Q: What chemical problem does this site pose?

A: The target, a CdvA-like coiled-coil domain-containing protein from the Asgard group of archaea, presents a long helical surface where acidic side chains lie beside aromatic and basic ones. A binder must accommodate all three. The structures here, and every gain or loss of binding, are computed rather than measured.

Q: The target sequence is: MQELFGFGTDIREVKRVLKEVYYTARDPETKEKTKELVADVIRLEEKVETLQSLYNSSRNARRILKDYKAKAFLEKSGRALSRRSESYRDKHHQIPAAHLAKYRATLEDHVEDVSEEIDSWVSDIENLDTTPSPPS

The starting 72-residue minibinder is: NILARLKRRRVLRYGQRILRKIRRHGGASDEDIAEVQSLIQRAAAAEPSELDAILDELERFDDRERRRRERQ

Modelled complex:
Amino acid sequence: MQELFGFGTDIREVKRVLKEVYYTARDPETKEKTKELVADVIRLEEKVETLQSLYNSSRNARRILKDYKAKAFLEKSGRALSRRSESYRDKHHQIPAAHLAKYRATLEDHVEDVSEEIDSWVSDIENLDTTPSPPS
Amino acid sequence: NILARLKRRRVLRYGQRILRKIRRHGGASDEDIAEVQSLIQRAAAAEPSELDAILDELERFDDRERRRRERQ
């Protein structure tokens, strides 16, 4: 019963933390860019839900995701994303808004990387599912 | 083997993504760029049993680069 529970929990926390930055930011750029990042995290959350559904319903998905060590990759990524979101929030409260972009950029890049990796896994699963079995 | 072919393709995609990122952000040394290029070349030629180790090396490189950018 190996599940993606750790990553999902981490992503919900990332979303909560980023919404705090959005609601408390006075700088328009910080507010707008954080809103965009929340939207990206919501899309990532949707991708993880899709991946979980595939894992539950497809033998090929289970084979590929196990072979790729996807659970470990996502658990590590979720912890790192959570840590980076907390760092961004902490900096938002501690330093001038003009200096926030680099902390936000690292988080943005990581969210994009995980999203792209999941997309590629889904593509690999679909390719295996649609590959016809040759006649013997 | 179809699974081995897919895993190699995944490792190569990940390596190329890392390379694009360090070129996009700049600041990467020639040694860093060469390290990623070497890992990509190894993945292209590796036996299937070696792909997990190469992926692990790529993940460590990626983590190191993210931490470096955070400290700057």

Edits are made to the template, the best binder so far. The binder's L3 only grazes target R63, I64, D67 and L128, while H25 hydrogen-bonds to target D109. Is L3I/H25E enhancing, neutral or detrimental?

A: Neutral, by prediction, so the template stays. I3 rests against target R63 and D67, while E25 puts like charges together at D109. Gains and losses may cancel.

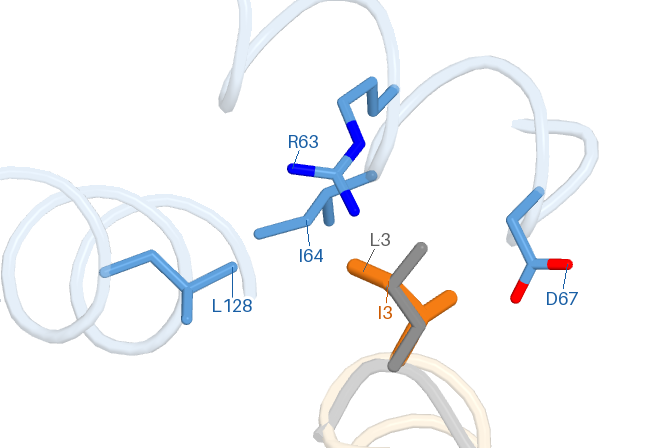
L3I beside target R63, I64, D67 and L128, with the old side chain gray, the new one orange and target residues blue. The close-ups each come from a single predicted structure, whose polar contacts are dashed; the description keeps to bonds found in a majority of the models.

Q: S49 has no stable contact; E70 forms a salt bridge with target R84 and touches T106. Does S49N/E70A bind more or less avidly?

A: Less avidly, it is predicted, and no reliable pose emerges. Alanine cannot pair with target R84, a plausible cause, though S49N may contribute.

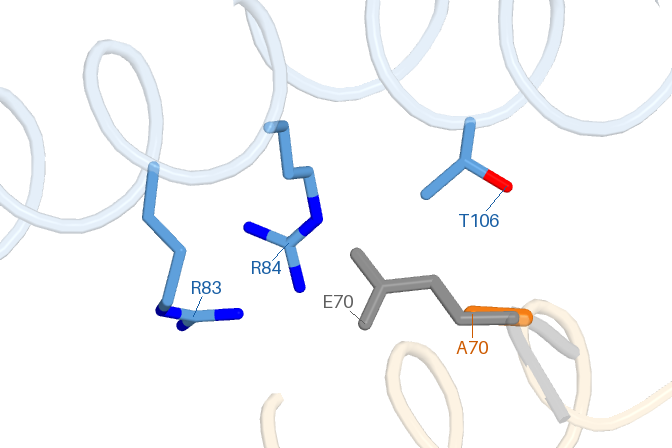
E70A near target R83, R84 and T106.

Q: E65 has no lasting contact. R66 pairs with target D113 but lies against H110 and the like-charged R84. Is E65R/R66Y tolerated?

A: Yes, and predicted affinity improves, making this the template. Y66 packs against target R84 and T106 and hydrogen-bonds to D113; R65 makes no stable contact here. Relieving repulsion with target R84 may help, but neither edit is isolated.

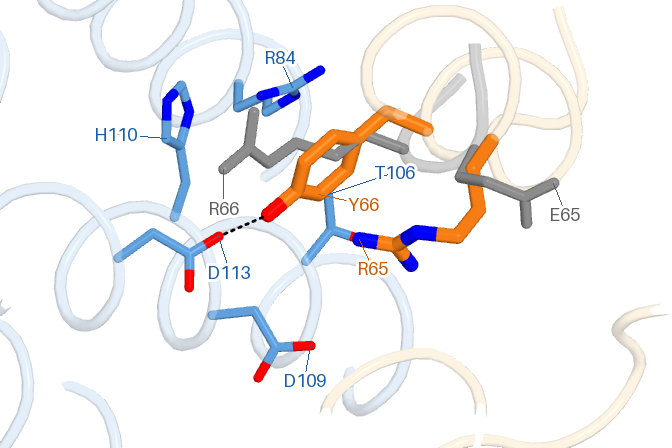
R66Y and E65R with target R84, T106, D109, H110 and D113.

Q: K7 touches target D67 and Y68, holding D67 by a salt bridge and a backbone hydrogen bond. Y14 brushes target F73 and E117. Might K7E/Y14D bind more poorly?

A: Yes, far poorer binding is expected, with no dependable pose. Both new carboxylates would face target acids, suggesting repulsion.

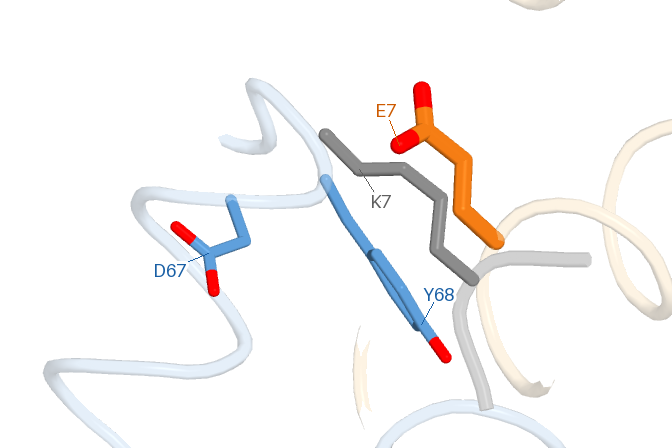
K7E beside target D67 and Y68.

Q: K7 pairs with target D67, and K21 lies against target D113 in a salt bridge. How would you classify K7D/K21P?

A: Strongly detrimental in the prediction, which finds no convincing pose. Two ion pairs are removed, and proline probably disrupts the binder's first helix.

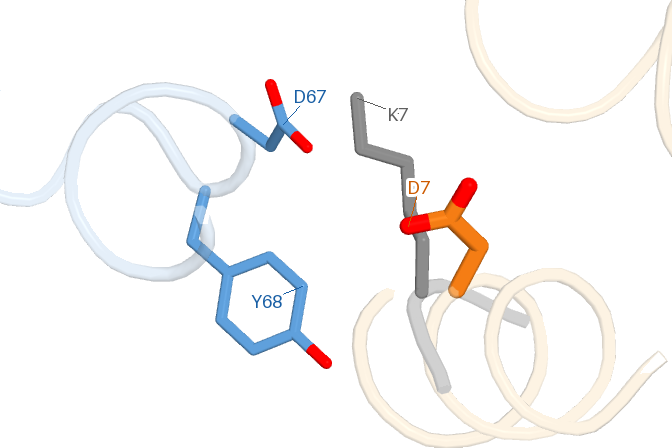
K7D beside target D67 and Y68.

Q: L6 contacts target I64 and D124 and makes a backbone hydrogen bond to Y68; R20 pairs with target E116. Is L6V/R20Q a tighter or weaker binder?

A: Much weaker, as modelled. V6 keeps the hydrogen bond and touches target Y68 and D124, but not I64, while Q20 finds no steady partner. Shorter reach, lost charge or both could be responsible.

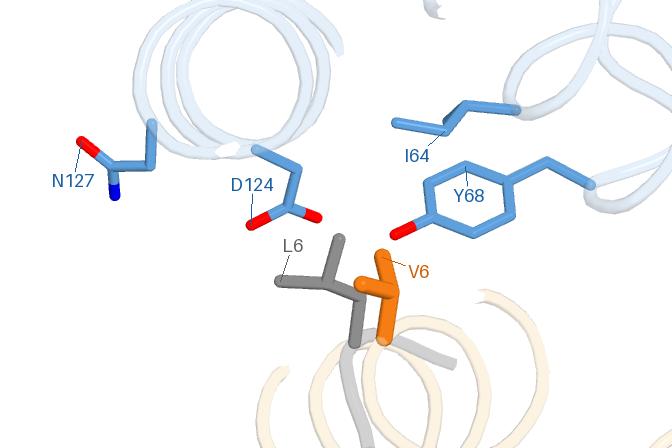
L6V among target I64, Y68, D124 and N127.

Q: R10 lies against target Y68 and W121, hydrogen-bonds to Y68's backbone and pairs with E117. K21 pairs with target D113. Does R10M/K21Q preserve affinity?

A: No, predicted affinity falls. M10 retains only the packing on target Y68, and Q21 hydrogen-bonds to D113. Uncharged side chains seem poor substitutes for these two salt bridges.

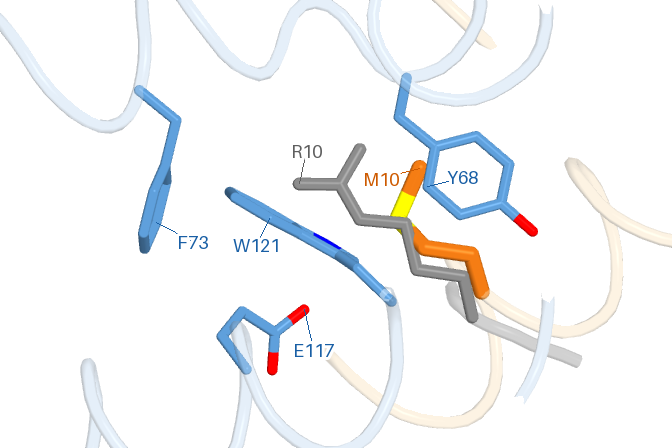
R10M with target Y68, F73, E117 and W121.

Q: R17 touches target E116 and pairs with E117, while K7 holds target D67. Should K7E/R17K be expected to weaken binding?

A: Yes, greatly, and no trustworthy pose is predicted. Every design with an acid at binder position 7 fares this way, so this says little about lysine at 17.

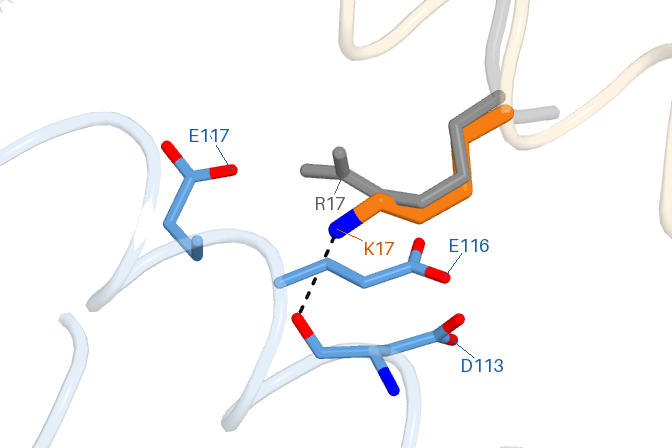
R17K near target D113, E116 and E117.

Q: R17 meets target E116 and E117, and R71 just reaches target K102. Does R17L/R71E enhance binding, leave it alone or harm it?

A: It is predicted to harm it greatly. L17 touches target E117 without balancing its charge, E71 has no stable partner, and binder R13 loses its salt bridge to target D124. The acidic surface probably suits leucine poorly.

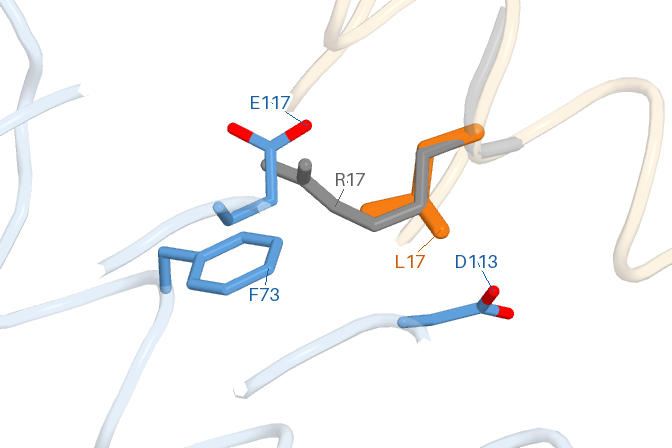
R17L near target F73, D113 and E117.

Q: R10 engages target Y68, W121 and E117, whereas E59 skims target F73 and K76. Does R10K/E59I bind more or less avidly?

A: Far less avidly, by prediction, without a credible pose. Lysine keeps the charge but lacks arginine's flat, multiply hydrogen-bonding tip. That may matter, as may removing an acid near target K76.

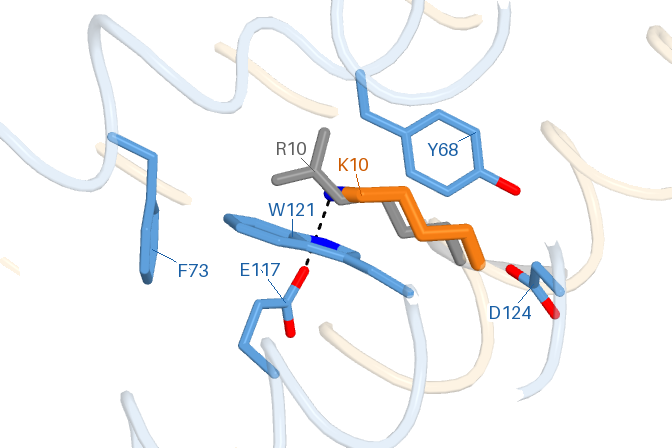
R10K among target Y68, F73, E117, W121 and D124.

Q: R20 pairs with target E116. Y66 touches target R84 and T106 and hydrogen-bonds to D113. Is R20E/Y66F tolerated?

A: No, much of the predicted affinity is lost, and the pose is uncertain. E20 would presumably repel target E116, and F66 lacks the hydroxyl; their shares cannot be separated.

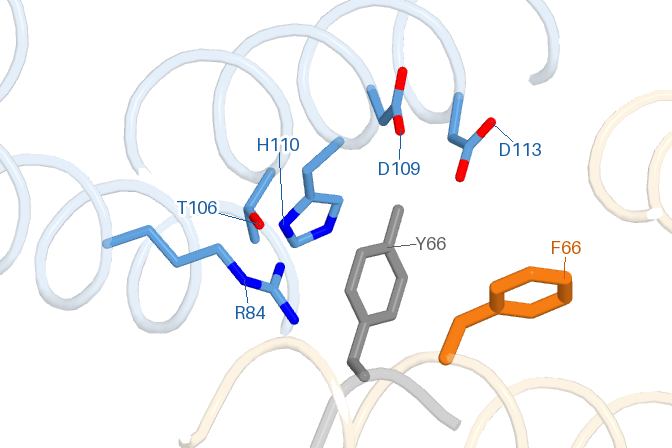
Y66F with target R84, T106, D109, H110 and D113.

Q: D62 sits close to the like-charged target D113, and R20 pairs with target E116. Might R20A/D62W bind more poorly?

A: Yes, much poorer binding is expected. W62 packs against and hydrogen-bonds to target D113, but A20 has no steady contact and binder R24 loses target E112, although binder K21 picks up E112 and E116. Every design replacing R20 falls sharply, which suggests its charge matters; tryptophan's bulk may also interfere.

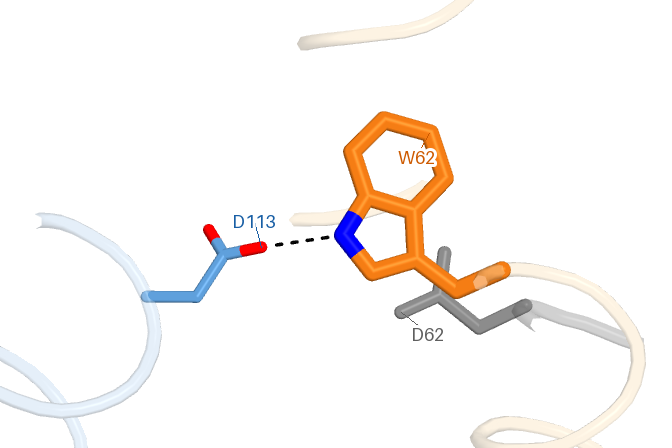
D62W beside target D113.

Q: R10 engages target Y68, W121 and E117, and Y14 grazes target F73 and E117. What is the effect of R10W/Y14N?

A: Detrimental, as computed. W10 packs against target Y68, E117 and W121, and both new residues hydrogen-bond to E117. These contacts apparently cannot replace arginine's salt bridge and its bond to the target backbone.

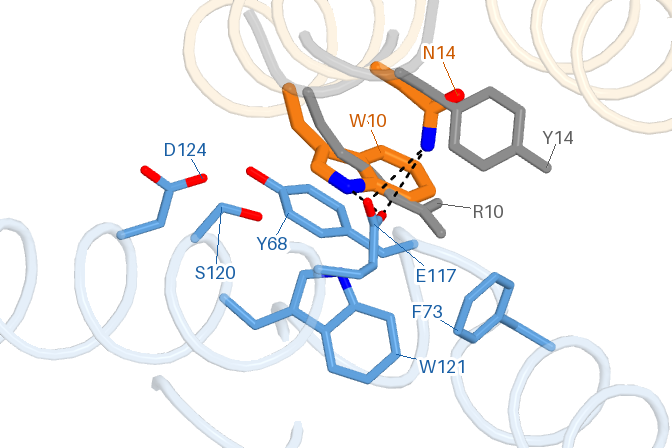
R10W and Y14N with target Y68, F73, E117, S120, W121 and D124.

Q: D62 is near target D113, and R69 forms a salt bridge with target D109. Is D62N/R69L tighter or weaker?

A: Tighter, by prediction, and it becomes the template. N62 hydrogen-bonds to target D113, L69 lightly touches K102 and T106, and binder K21 gains salt bridges to target D109 and E112. Swapping repulsion for a hydrogen bond with little added bulk is a likely benefit, though the edits come together.

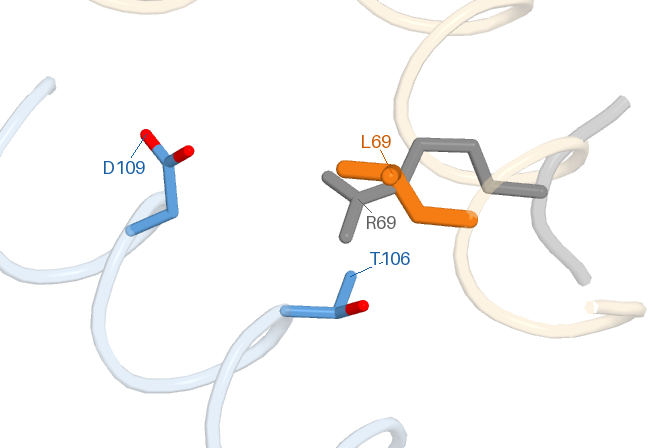
R69L near target T106 and D109.

Q: V11 has no stable target contact, and H25 hydrogen-bonds to target D109. Is V11A/H25Q tolerated?

A: Yes, and modelled affinity rises, so both edits enter the template. Q25 keeps the hydrogen bond, A11 has no steady partner, and binder K21 loses its salt bridge to target D113. The contacts do not explain the gain.

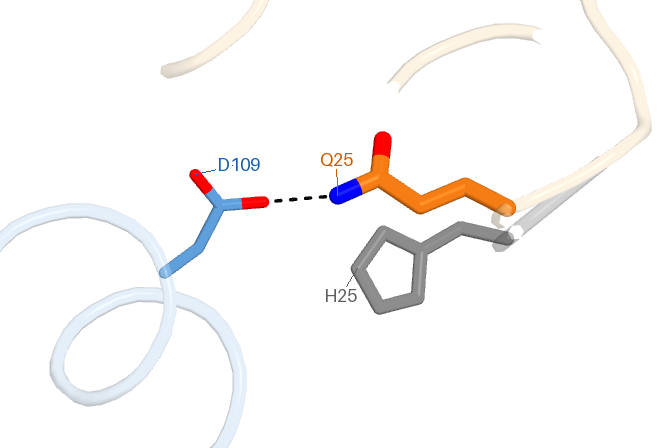
H25Q beside target D109.

Q: In this template R65 pairs with target D109, and L69 brushes target T106 and D109. Might R65Y/L69H bind more poorly?

A: Yes, far poorer binding is predicted. Y65 has no stable contact and H69 only grazes target T106. Binder K21 also loses its salt bridge to target D109, so leaving that acid without these partners may explain the drop.

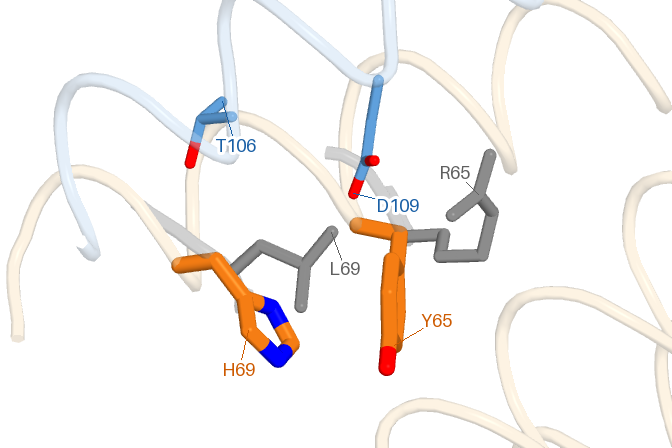
L69H and R65Y near target T106 and D109.

Q: Which design is best overall?

A: The one carrying V11A/H25Q/D62N/E65R/R66Y/R69L, predicted to bind far better than the start, with a confidently modelled interface.

Its sequence is: NILARLKRRRALRYGQRILRKIRRQGGASDEDIAEVQSLIQRAAAAEPSELDAILDELERFNDRRYRRLERQ

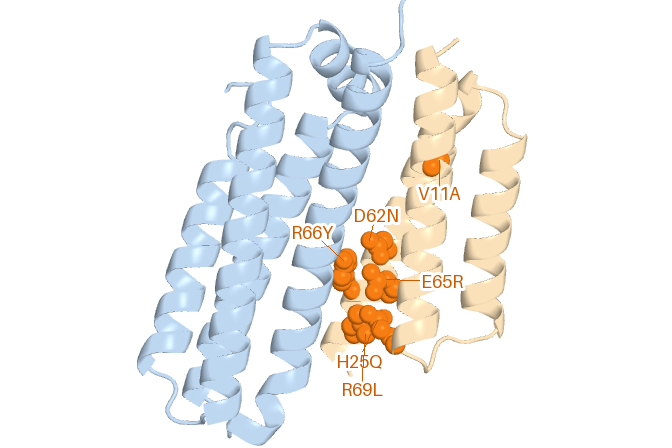
The whole final complex, with the target pale blue, the binder pale orange and side chains that differ from the start as orange spheres.

Q: What does this target want from a binder?

A: The predictions favor a first helix lined with positive charge: K7 for target D67, R9 and R13 for D124, R17 and R20 around E116, and K21 and R24 toward D109 and E112. Arginine is favored at binder position 10, where it combines packing on target Y68 and W121 with a salt bridge to E117. At one end, the binder's I2, L3 and L6 cover target L128 and I64; at the other, Q25 hydrogen-bonds to target D109.

On the third helix they favor a mixture: small, neutral N62 beside target D113, R65 for D109, aromatic Y66 against R84 and H110, and the acids D52, E59, D63 and E70 facing target K69, K76 and R84.

Since all edits come in pairs, individual preferences remain inferences. The predictions argue against acids at binder positions 7 and 20, proline within the first helix, and giving up the charges at 10, 17, 20, 65 or 70, even for side chains that still touch the target.